Mutating a minibinder against a Faecalibaculum rodentium TIGR02646 family protein

The binder covers a helical face of the TIGR02646 family protein from Faecalibaculum rodentium, where hydrophobic side chains lie among glutamates, and extends over neighbouring arginine-rich loops. It has 72 residues, with two helices joined by an acidic loop. All structures and binding effects here are computed, and only experiments could confirm them.

Target sequence: MRSIRKGENPEFWSRFLKKNPGTTYTDLMKTVEGHQVKDSLRKYLMAEQKGLCCYCCRSLTMDRTHIEHLKARSSYPEKSMDYHNMTLSCNSRRTCDIQKQNWYDETLFVSPVAADCEIHFGFYEDGRIYGNDEAAEETILRLNLNDNALVQARKQQYENCLLMAEEMGEEFVLAEYLEENIDGNLPAFADMIAYFYAKGHFNSGLFETDS

Starting binder: DEEKEEMLAFLDAILDDLAAFFREYGNRMSRNDYDDDDDDDDDDDDDELVEEHPIAIALFRFVVRARRALRR

Computed backbone of the complex, before any changes:
Amino acid sequence: MRSIRKGENPEFWSRFLKKNPGTTYTDLMKTVEGHQVKDSLRKYLMAEQKGLCCYCCRSLTMDRTHIEHLKARSSYPEKSMDYHNMTLSCNSRRTCDIQKQNWYDETLFVSPVAADCEIHFGFYEDGRIYGNDEAAEETILRLNLNDNALVQARKQQYENCLLMAEEMGEEFVLAEYLEENIDGNLPAFADMIAYFYAKGHFNSGLFETDS
Amino acid sequence: DEEKEEMLAFLDAILDDLAAFFREYGNRMSRNDYDDDDDDDDDDDDDELVEEHPIAIALFRFVVRARRALRR
Repeated sequence: MRSIRKGENPEFWSRFLKKNPGTTYTDLMKTVEGHQVKDSLRKYLMAEQKGLCCYCCRSLTMDRTHIEHLKARSSYPEKSMDYHNMTLSCNSRRTCDIQKQNWYDETLFVSPVAADCEIHFGFYEDGRIYGNDEAAEETILRLNLNDNALVQARKQQYENCLLMAEEMGEEFVLAEYLEENIDGNLPAFADMIAYFYAKGHFNSGLFETDS
Repeated sequence: DEEKEEMLAFLDAILDDLAAFFREYGNRMSRNDYDDDDDDDDDDDDDELVEEHPIAIALFRFVVRARRALRR
């Protein structure tokens, strides 16, 4: 899970809310203007998250995303139009937003908009994610972040990074996998790649005796 | 010499293209856990990436080794 830094309300969102007071999230689907502002919001969140799912860091496409409400609309209707409660999730039927449904817990939900969310998680070389505390473990379970297909995709990405590091060195991995591309996007599972980079897993396999 | 520098630049361009391929491969594979085949019209593109991945690995290793040998 990669930390998302929320900024101020986007100008277009503030304008829409001011022009349309009392509009609910469900109401957005009822008008052309509502559809258009929702599409603009989705594009904004996509760019804010550098093309990655707010939970699992899958690479997103615009047609396969959901606008996630971190605090569920059913329990927190006053937050349903709050930009700071909104992120972009993949639409996987087995993980993330769809798996979470209405679940939220003020203690056990590790939020992707928390500045320190990344320290709560670690990864195994086989692609599994683990929690460093009870909240992270519960969040992993509620989001199903160890779904077998997701684990295998992380493992493949890790193996690709290892190949790059062995052949070209860890700075090549940094440049290609931890920096934004020309479109401003990060590669899939950038949270895992950053984790292993910080742990020294992409050193060229040479013993680090150089001092 | 000038021919050596041109070959190194060519090999570097191939490495850039291969890095872009591996990035796209990882991105596409991250999305392959969607079970609803009826909603996915791009299955042919994923099949091409899967077939190309072992070839890209072999080419990457070859280009890296050729580049090292040329720099000696």

Each step mutates the template, meaning the best binder so far, and is compared with it.

The first step combines p.Phe22Val, p.Arg31Leu and p.Asp36Arg. In helix 1, Phe22 rests on target Met164 and Arg31 hydrogen-bonds to target Ser59, while Asp36 in the loop has no stable partner. Predicted affinity decreases, and the starting design remains the template. The variant cannot be placed reliably. A smaller hydrophobic side chain and a lost hydrogen bond could both contribute.

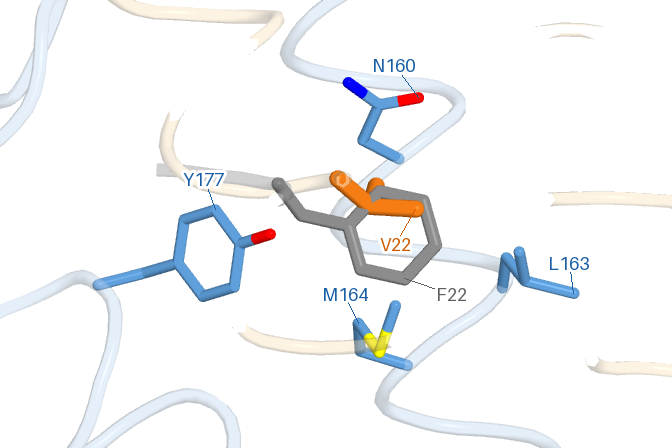
Binder p.Phe22Val near target Leu163 and Met164, with the old side chain gray, the new one orange and target residues blue. Dashes in these pictures mark polar contacts in a single prediction; the description keeps to bonds found in a majority of the models.

Next come p.Ala19Glu and p.Ile57Val. Ala19 in helix 1 lies against target Phe172 and Glu176, and Ile57 in helix 2 against target Leu163. The variant is predicted to bind much more weakly and is dropped. Its position is uncertain, but glutamate would plausibly crowd a snug site and repel Glu176, while valine offers Leu163 less surface.

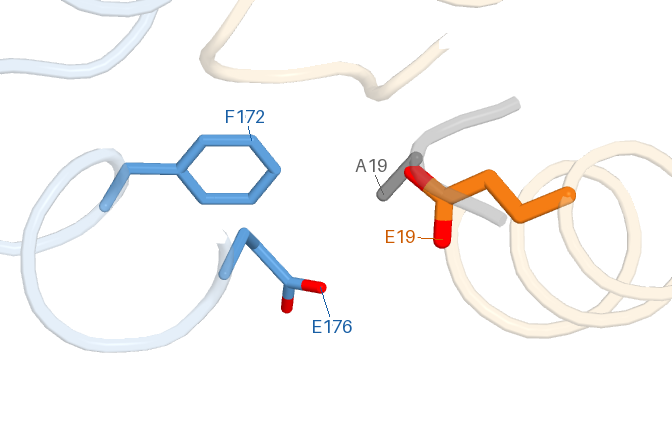
Binder p.Ala19Glu, laid onto the template's pose, beside target Phe172 and Glu176.

The third step pairs p.Met29Val with p.Asp33Tyr. Met29, late in helix 1, only grazes target Ala153. Loop residue Asp33 forms a salt bridge with target Arg58 but sits near the like-charged Asp147. Predicted affinity increases, and both mutations enter the template. Val29 settles on Ala153, while Tyr33 lies against target Arg58, Arg64 and Ser92 and hydrogen-bonds to Asn91. Better packing and relief of repulsion may outweigh the lost salt bridge, though neither mutation is tested alone.

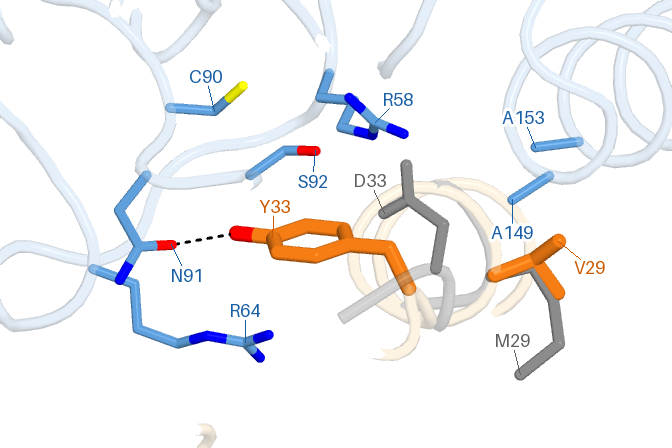
Binder p.Asp33Tyr and p.Met29Val among target Arg58, Arg64, Asn91, Ser92 and Ala153.

The following step introduces p.Leu15Ile, p.Tyr34Gln and p.Arg71Leu. Leu15 in helix 1 contacts target Met168, Tyr34 in the loop brushes target Arg94, and Arg71 in helix 2 has no lasting contact. This is expected to be a stronger binder and becomes the template. Ile15 meets target Phe172, and binder Arg61 gains a salt bridge to target Glu166. Gln34 and Leu71 hold no steady contacts, so repacking around position 15 is a possible but unproven explanation.

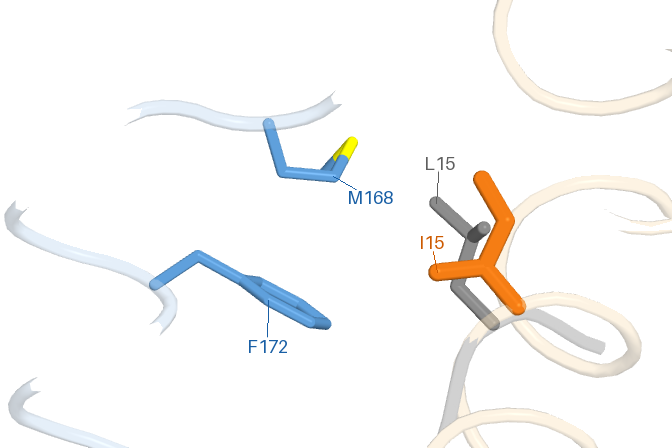
Binder p.Leu15Ile beside target Met168 and Phe172.

Two arginines change in p.Arg65Leu and p.Arg72Tyr. Arg65 in helix 2 pairs with target Glu167, and the terminal Arg72 skims target Asp210 and Ser211. Predicted affinity is essentially unchanged, so the template stays. Neither replacement engages the target. The lost salt bridge seems dispensable, perhaps because other binder arginines also reach Glu167.

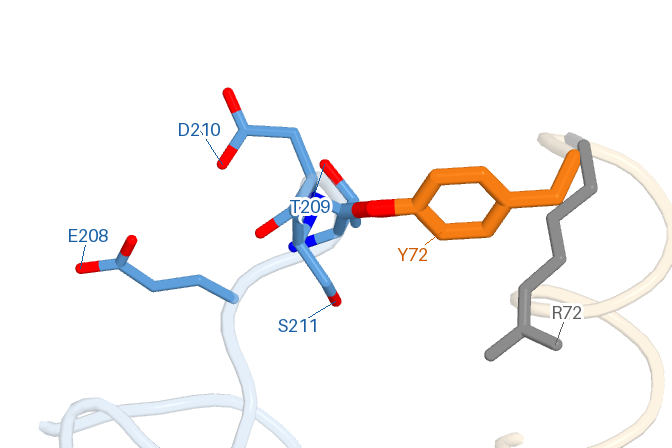
Binder p.Arg72Tyr near target Asp210 and Ser211.

The sixth step joins p.Asp16Lys and p.Val64Ser. Asp16 in helix 1 has no steady partner in this template, and Val64 in helix 2 sits on target Glu167 and Met168. The design is predicted to bind more tightly, and both mutations are kept. Lys16 forms a salt bridge with target Glu176, while Ser64 preserves valine's contacts. Matching the target's negative charge is the likeliest benefit, although serine may share in it.

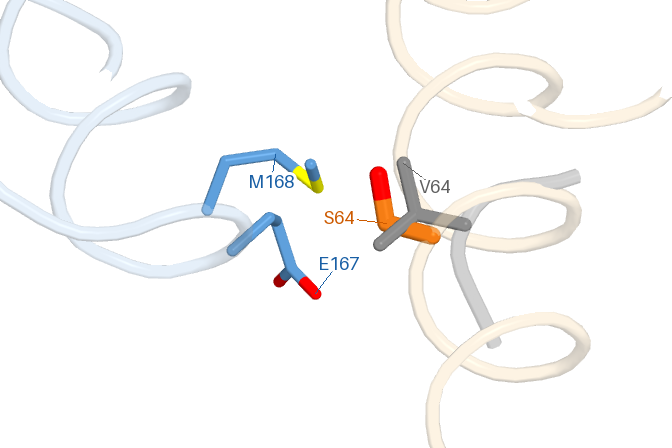
Binder p.Val64Ser against target Glu167 and Met168.

Then come p.Asp37Glu and p.Phe60Pro. Asp37 is a loop residue without a fixed partner, whereas Phe60 in helix 2 spans target Leu163, Met164, Glu167, Met168 and Phe172. Predicted affinity decreases sharply, and the pair is discarded. Glu37 remains unengaged, and Pro60 reaches only Met164. Proline probably does double damage, uncovering the hydrophobic patch and disrupting the helix's backbone hydrogen bonds.

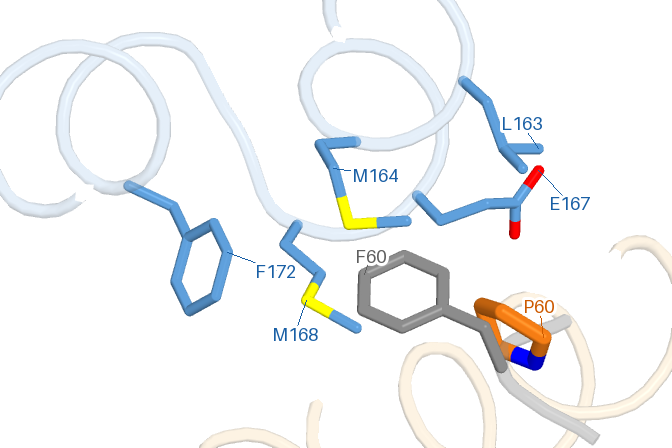
Binder p.Phe60Pro facing target Leu163, Met164, Met168 and Phe172.

The eighth step applies p.Tyr33Asp and p.Asp37Ser to the loop, where Tyr33 contacts target Arg58, Arg64, Asn91 and Ser92 and Asp37 is free. The variant is expected to bind about as well, and the template is retained. Asp33 forms salt bridges with target Arg58 and Arg94, though it again approaches Asp147, and Ser37 touches target Arg64. These contacts may compensate for the ring, which cautions against crediting tyrosine alone for the third step.

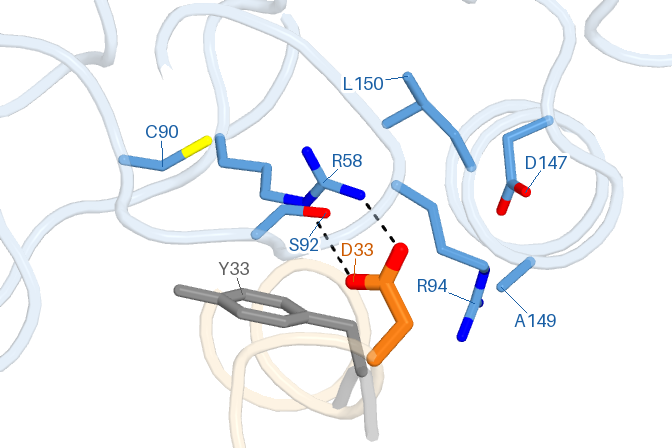
Binder p.Tyr33Asp among target Arg58, Arg94 and Asp147.

Both helices change with p.Arg23Glu and p.Ser64Thr. Arg23 in helix 1 hydrogen-bonds to the target backbone at Glu176, Glu179 and Asn185 and leans on Tyr177 and Pro187. Ser64 touches target Glu167 and Met168. A much weaker binder is expected, and neither mutation is adopted. Thr64 keeps its neighbours and adds a hydrogen bond to Glu167. Glu23 loses arginine's hydrogen bonds and puts negative charge near Glu176, making it the more probable cause.

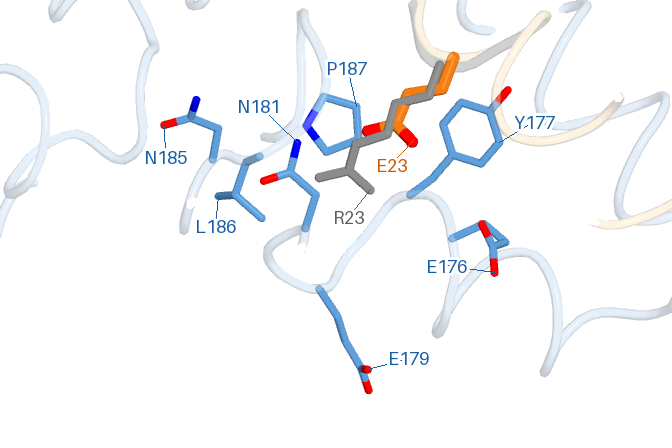
Binder p.Arg23Glu near target Glu176, Glu179, Asn185 and Pro187.

Adjacent positions change in p.Phe22Leu and p.Arg23Asp. Phe22 now covers target Asn160, Leu163 and Met164, while Arg23 holds the backbone around target Glu176. Predicted affinity decreases steeply, leaving the template in place. No dependable binding geometry emerges. A second acid at position 23 fits the idea of repulsion, but losing the aromatic ring may also matter.

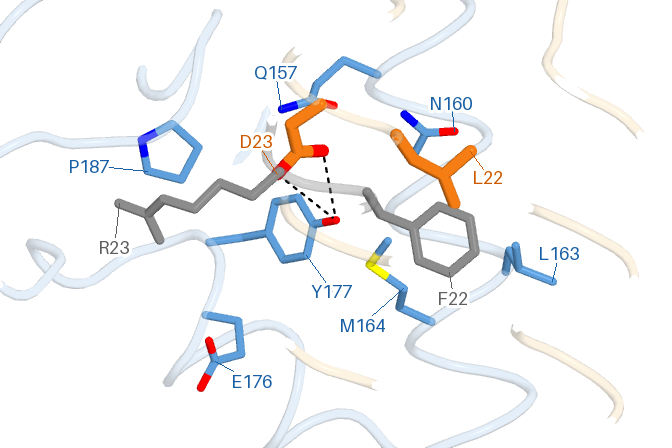
Binder p.Arg23Asp and p.Phe22Leu near target Leu163, Met164, Glu176 and Pro187.

The eleventh step makes p.Phe60Ser and p.Ser64Glu, one helical turn apart. Both original residues touch target Glu167 and Met168, and Phe60 also covers Leu163, Met164 and Phe172. This variant is predicted to bind far more weakly and is set aside. It too lacks a trustworthy placement. Serine is presumably too small and polar for the hydrophobic patch, and glutamate would face the like-charged Glu167.

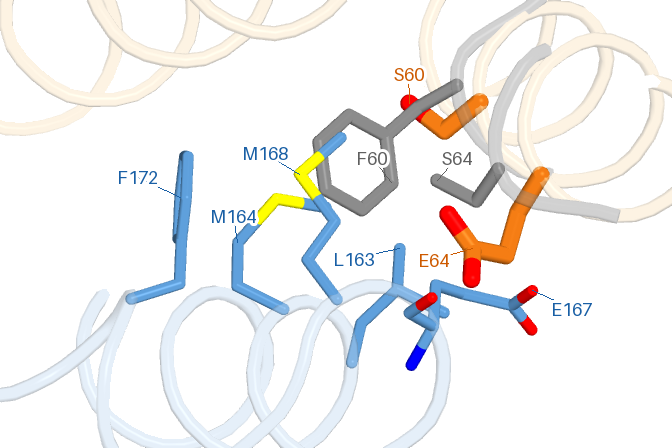
Binder p.Phe60Ser and p.Ser64Glu opposite target Met164, Glu167, Met168 and Phe172.

Next, p.Phe22Met accompanies p.Tyr33Asp. Phe22 lies on target Asn160, Leu163 and Met164, and Tyr33 on the target's loops. Predicted affinity decreases, so the template stands. Met22 keeps the same packing partners but loses a backbone hydrogen bond to target Tyr177. Asp33 pairs with target Arg58, near Asp147. Because Asp33 is tolerated alongside Ser37, suspicion falls on methionine, whose flexible chain may fill the site less well than a ring.

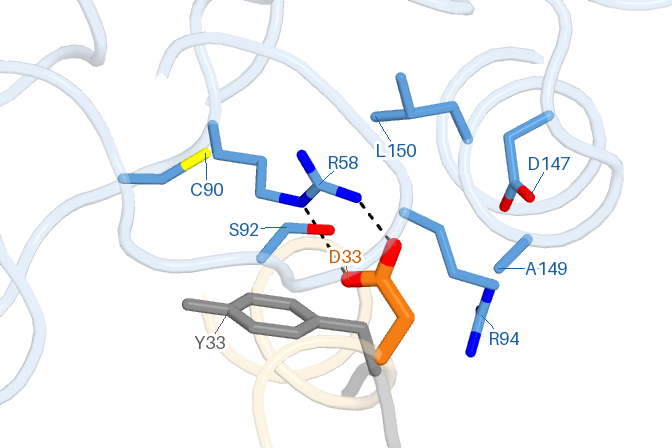
Binder p.Tyr33Asp near target Arg58, Asp147 and Ala149.

The thirteenth step brings p.Lys16Ile and p.Ser64Asn. Lys16 pairs with target Glu176, and Ser64 contacts target Glu167 and Met168. The result is expected to be a weaker binder and is not kept. Ile16 finds no stable partner, and Asn64 retains only Glu167. The missing salt bridge and the lost Met168 contact are both plausible causes.

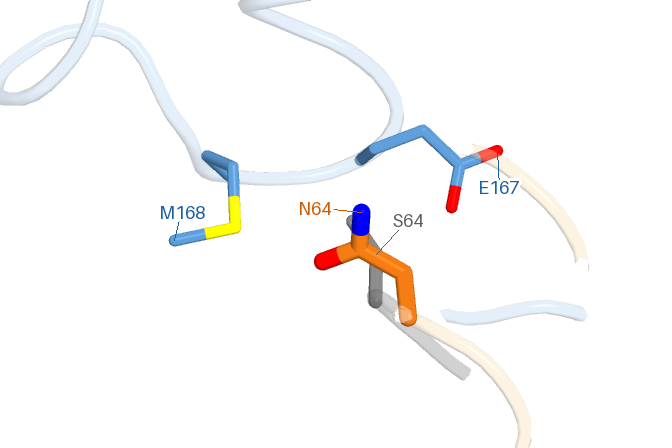
Binder p.Ser64Asn beside target Glu167 and Met168.

Three arginines are replaced in p.Arg23Met, p.Arg31Gln and p.Arg61Lys. Arg23 bonds to the backbone around target Glu176, Arg31 contacts target Ser59, Thr61 and Arg64, and Arg61 in helix 2 lies on target Leu163 and Glu167. Predicted affinity holds roughly level, and the template is unchanged. Met23 still rests on target Pro187, Gln31 hydrogen-bonds to Ser59, and Lys61 keeps arginine's partners. Position 23 apparently can do without positive charge, so the acids tried there probably cost more than just arginine's hydrogen bonds.

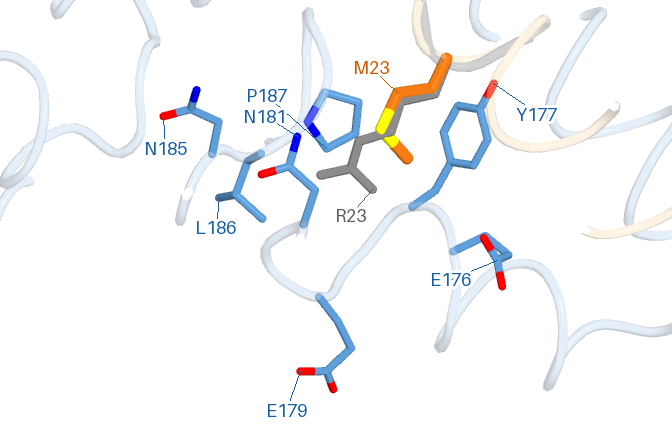
Binder p.Arg23Met near target Glu176, Tyr177 and Pro187.

The fifteenth step combines p.Arg23Lys and p.His53Tyr. Arg23 has the same backbone partners, and His53 in helix 2 hydrogen-bonds to target Asn160. The variant is predicted to bind more tightly and becomes the template. Lys23 forms a salt bridge with target Glu176 while staying against Tyr177 and Pro187. Tyr53 hydrogen-bonds to both Gln156 and Asn160 of the target. Direct charge pairing and tyrosine's longer reach could each help.

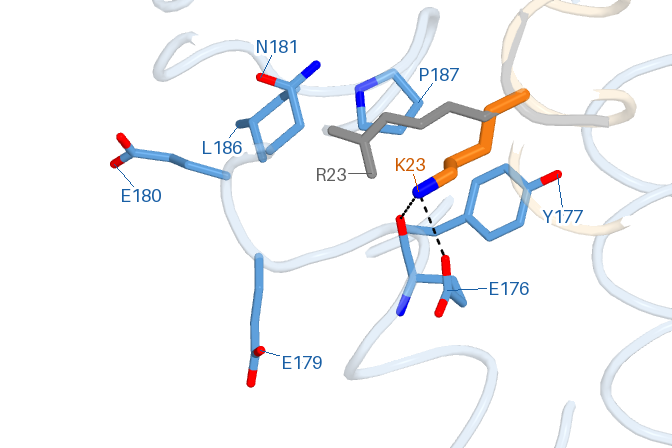
Binder p.Arg23Lys beside target Glu176, Tyr177 and Pro187.

This template is the best design overall, with a confidently modelled interface and a predicted affinity far above that of the start. It carries p.Leu15Ile, p.Asp16Lys, p.Arg23Lys, p.Met29Val, p.Asp33Tyr, p.Tyr34Gln, p.His53Tyr, p.Val64Ser and p.Arg71Leu.

Final binder: DEEKEEMLAFLDAIIKDLAAFFKEYGNRVSRNYQDDDDDDDDDDDDDELVEEYPIAIALFRFVSRARRALLR

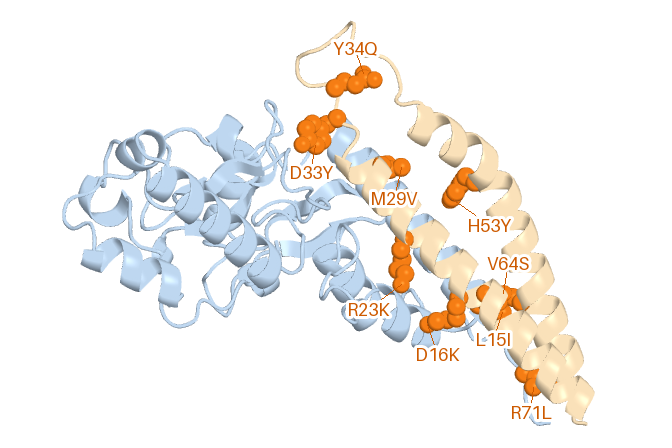
The final complex, with the target pale blue, the binder pale orange and side chains that differ from the start as orange spheres.

Although the mutations always come in groups, the predictions consistently favor hydrophobic cover for target Leu163, Met164, Met168 and Phe172. The binder supplies it with phenylalanines at 22 and 60, supported by Ile15, Ile57 and a small Ala19. Around this patch, they favor lysines at binder positions 16 and 23 for target Glu176, a small serine at 64, and tyrosine at 53 for target Gln156 and Asn160. Toward the target's loops, they favor Val29 with Tyr33, though Asp33 with Ser37 does about as well, and a hydrogen-bonding side chain at 31. Binder arginines 65 and 72 appear replaceable. The changes to avoid, on these predictions, are replacing either phenylalanine, putting proline into helix 2, and placing acids at binder positions 19, 23 or 64, opposite the target's glutamates.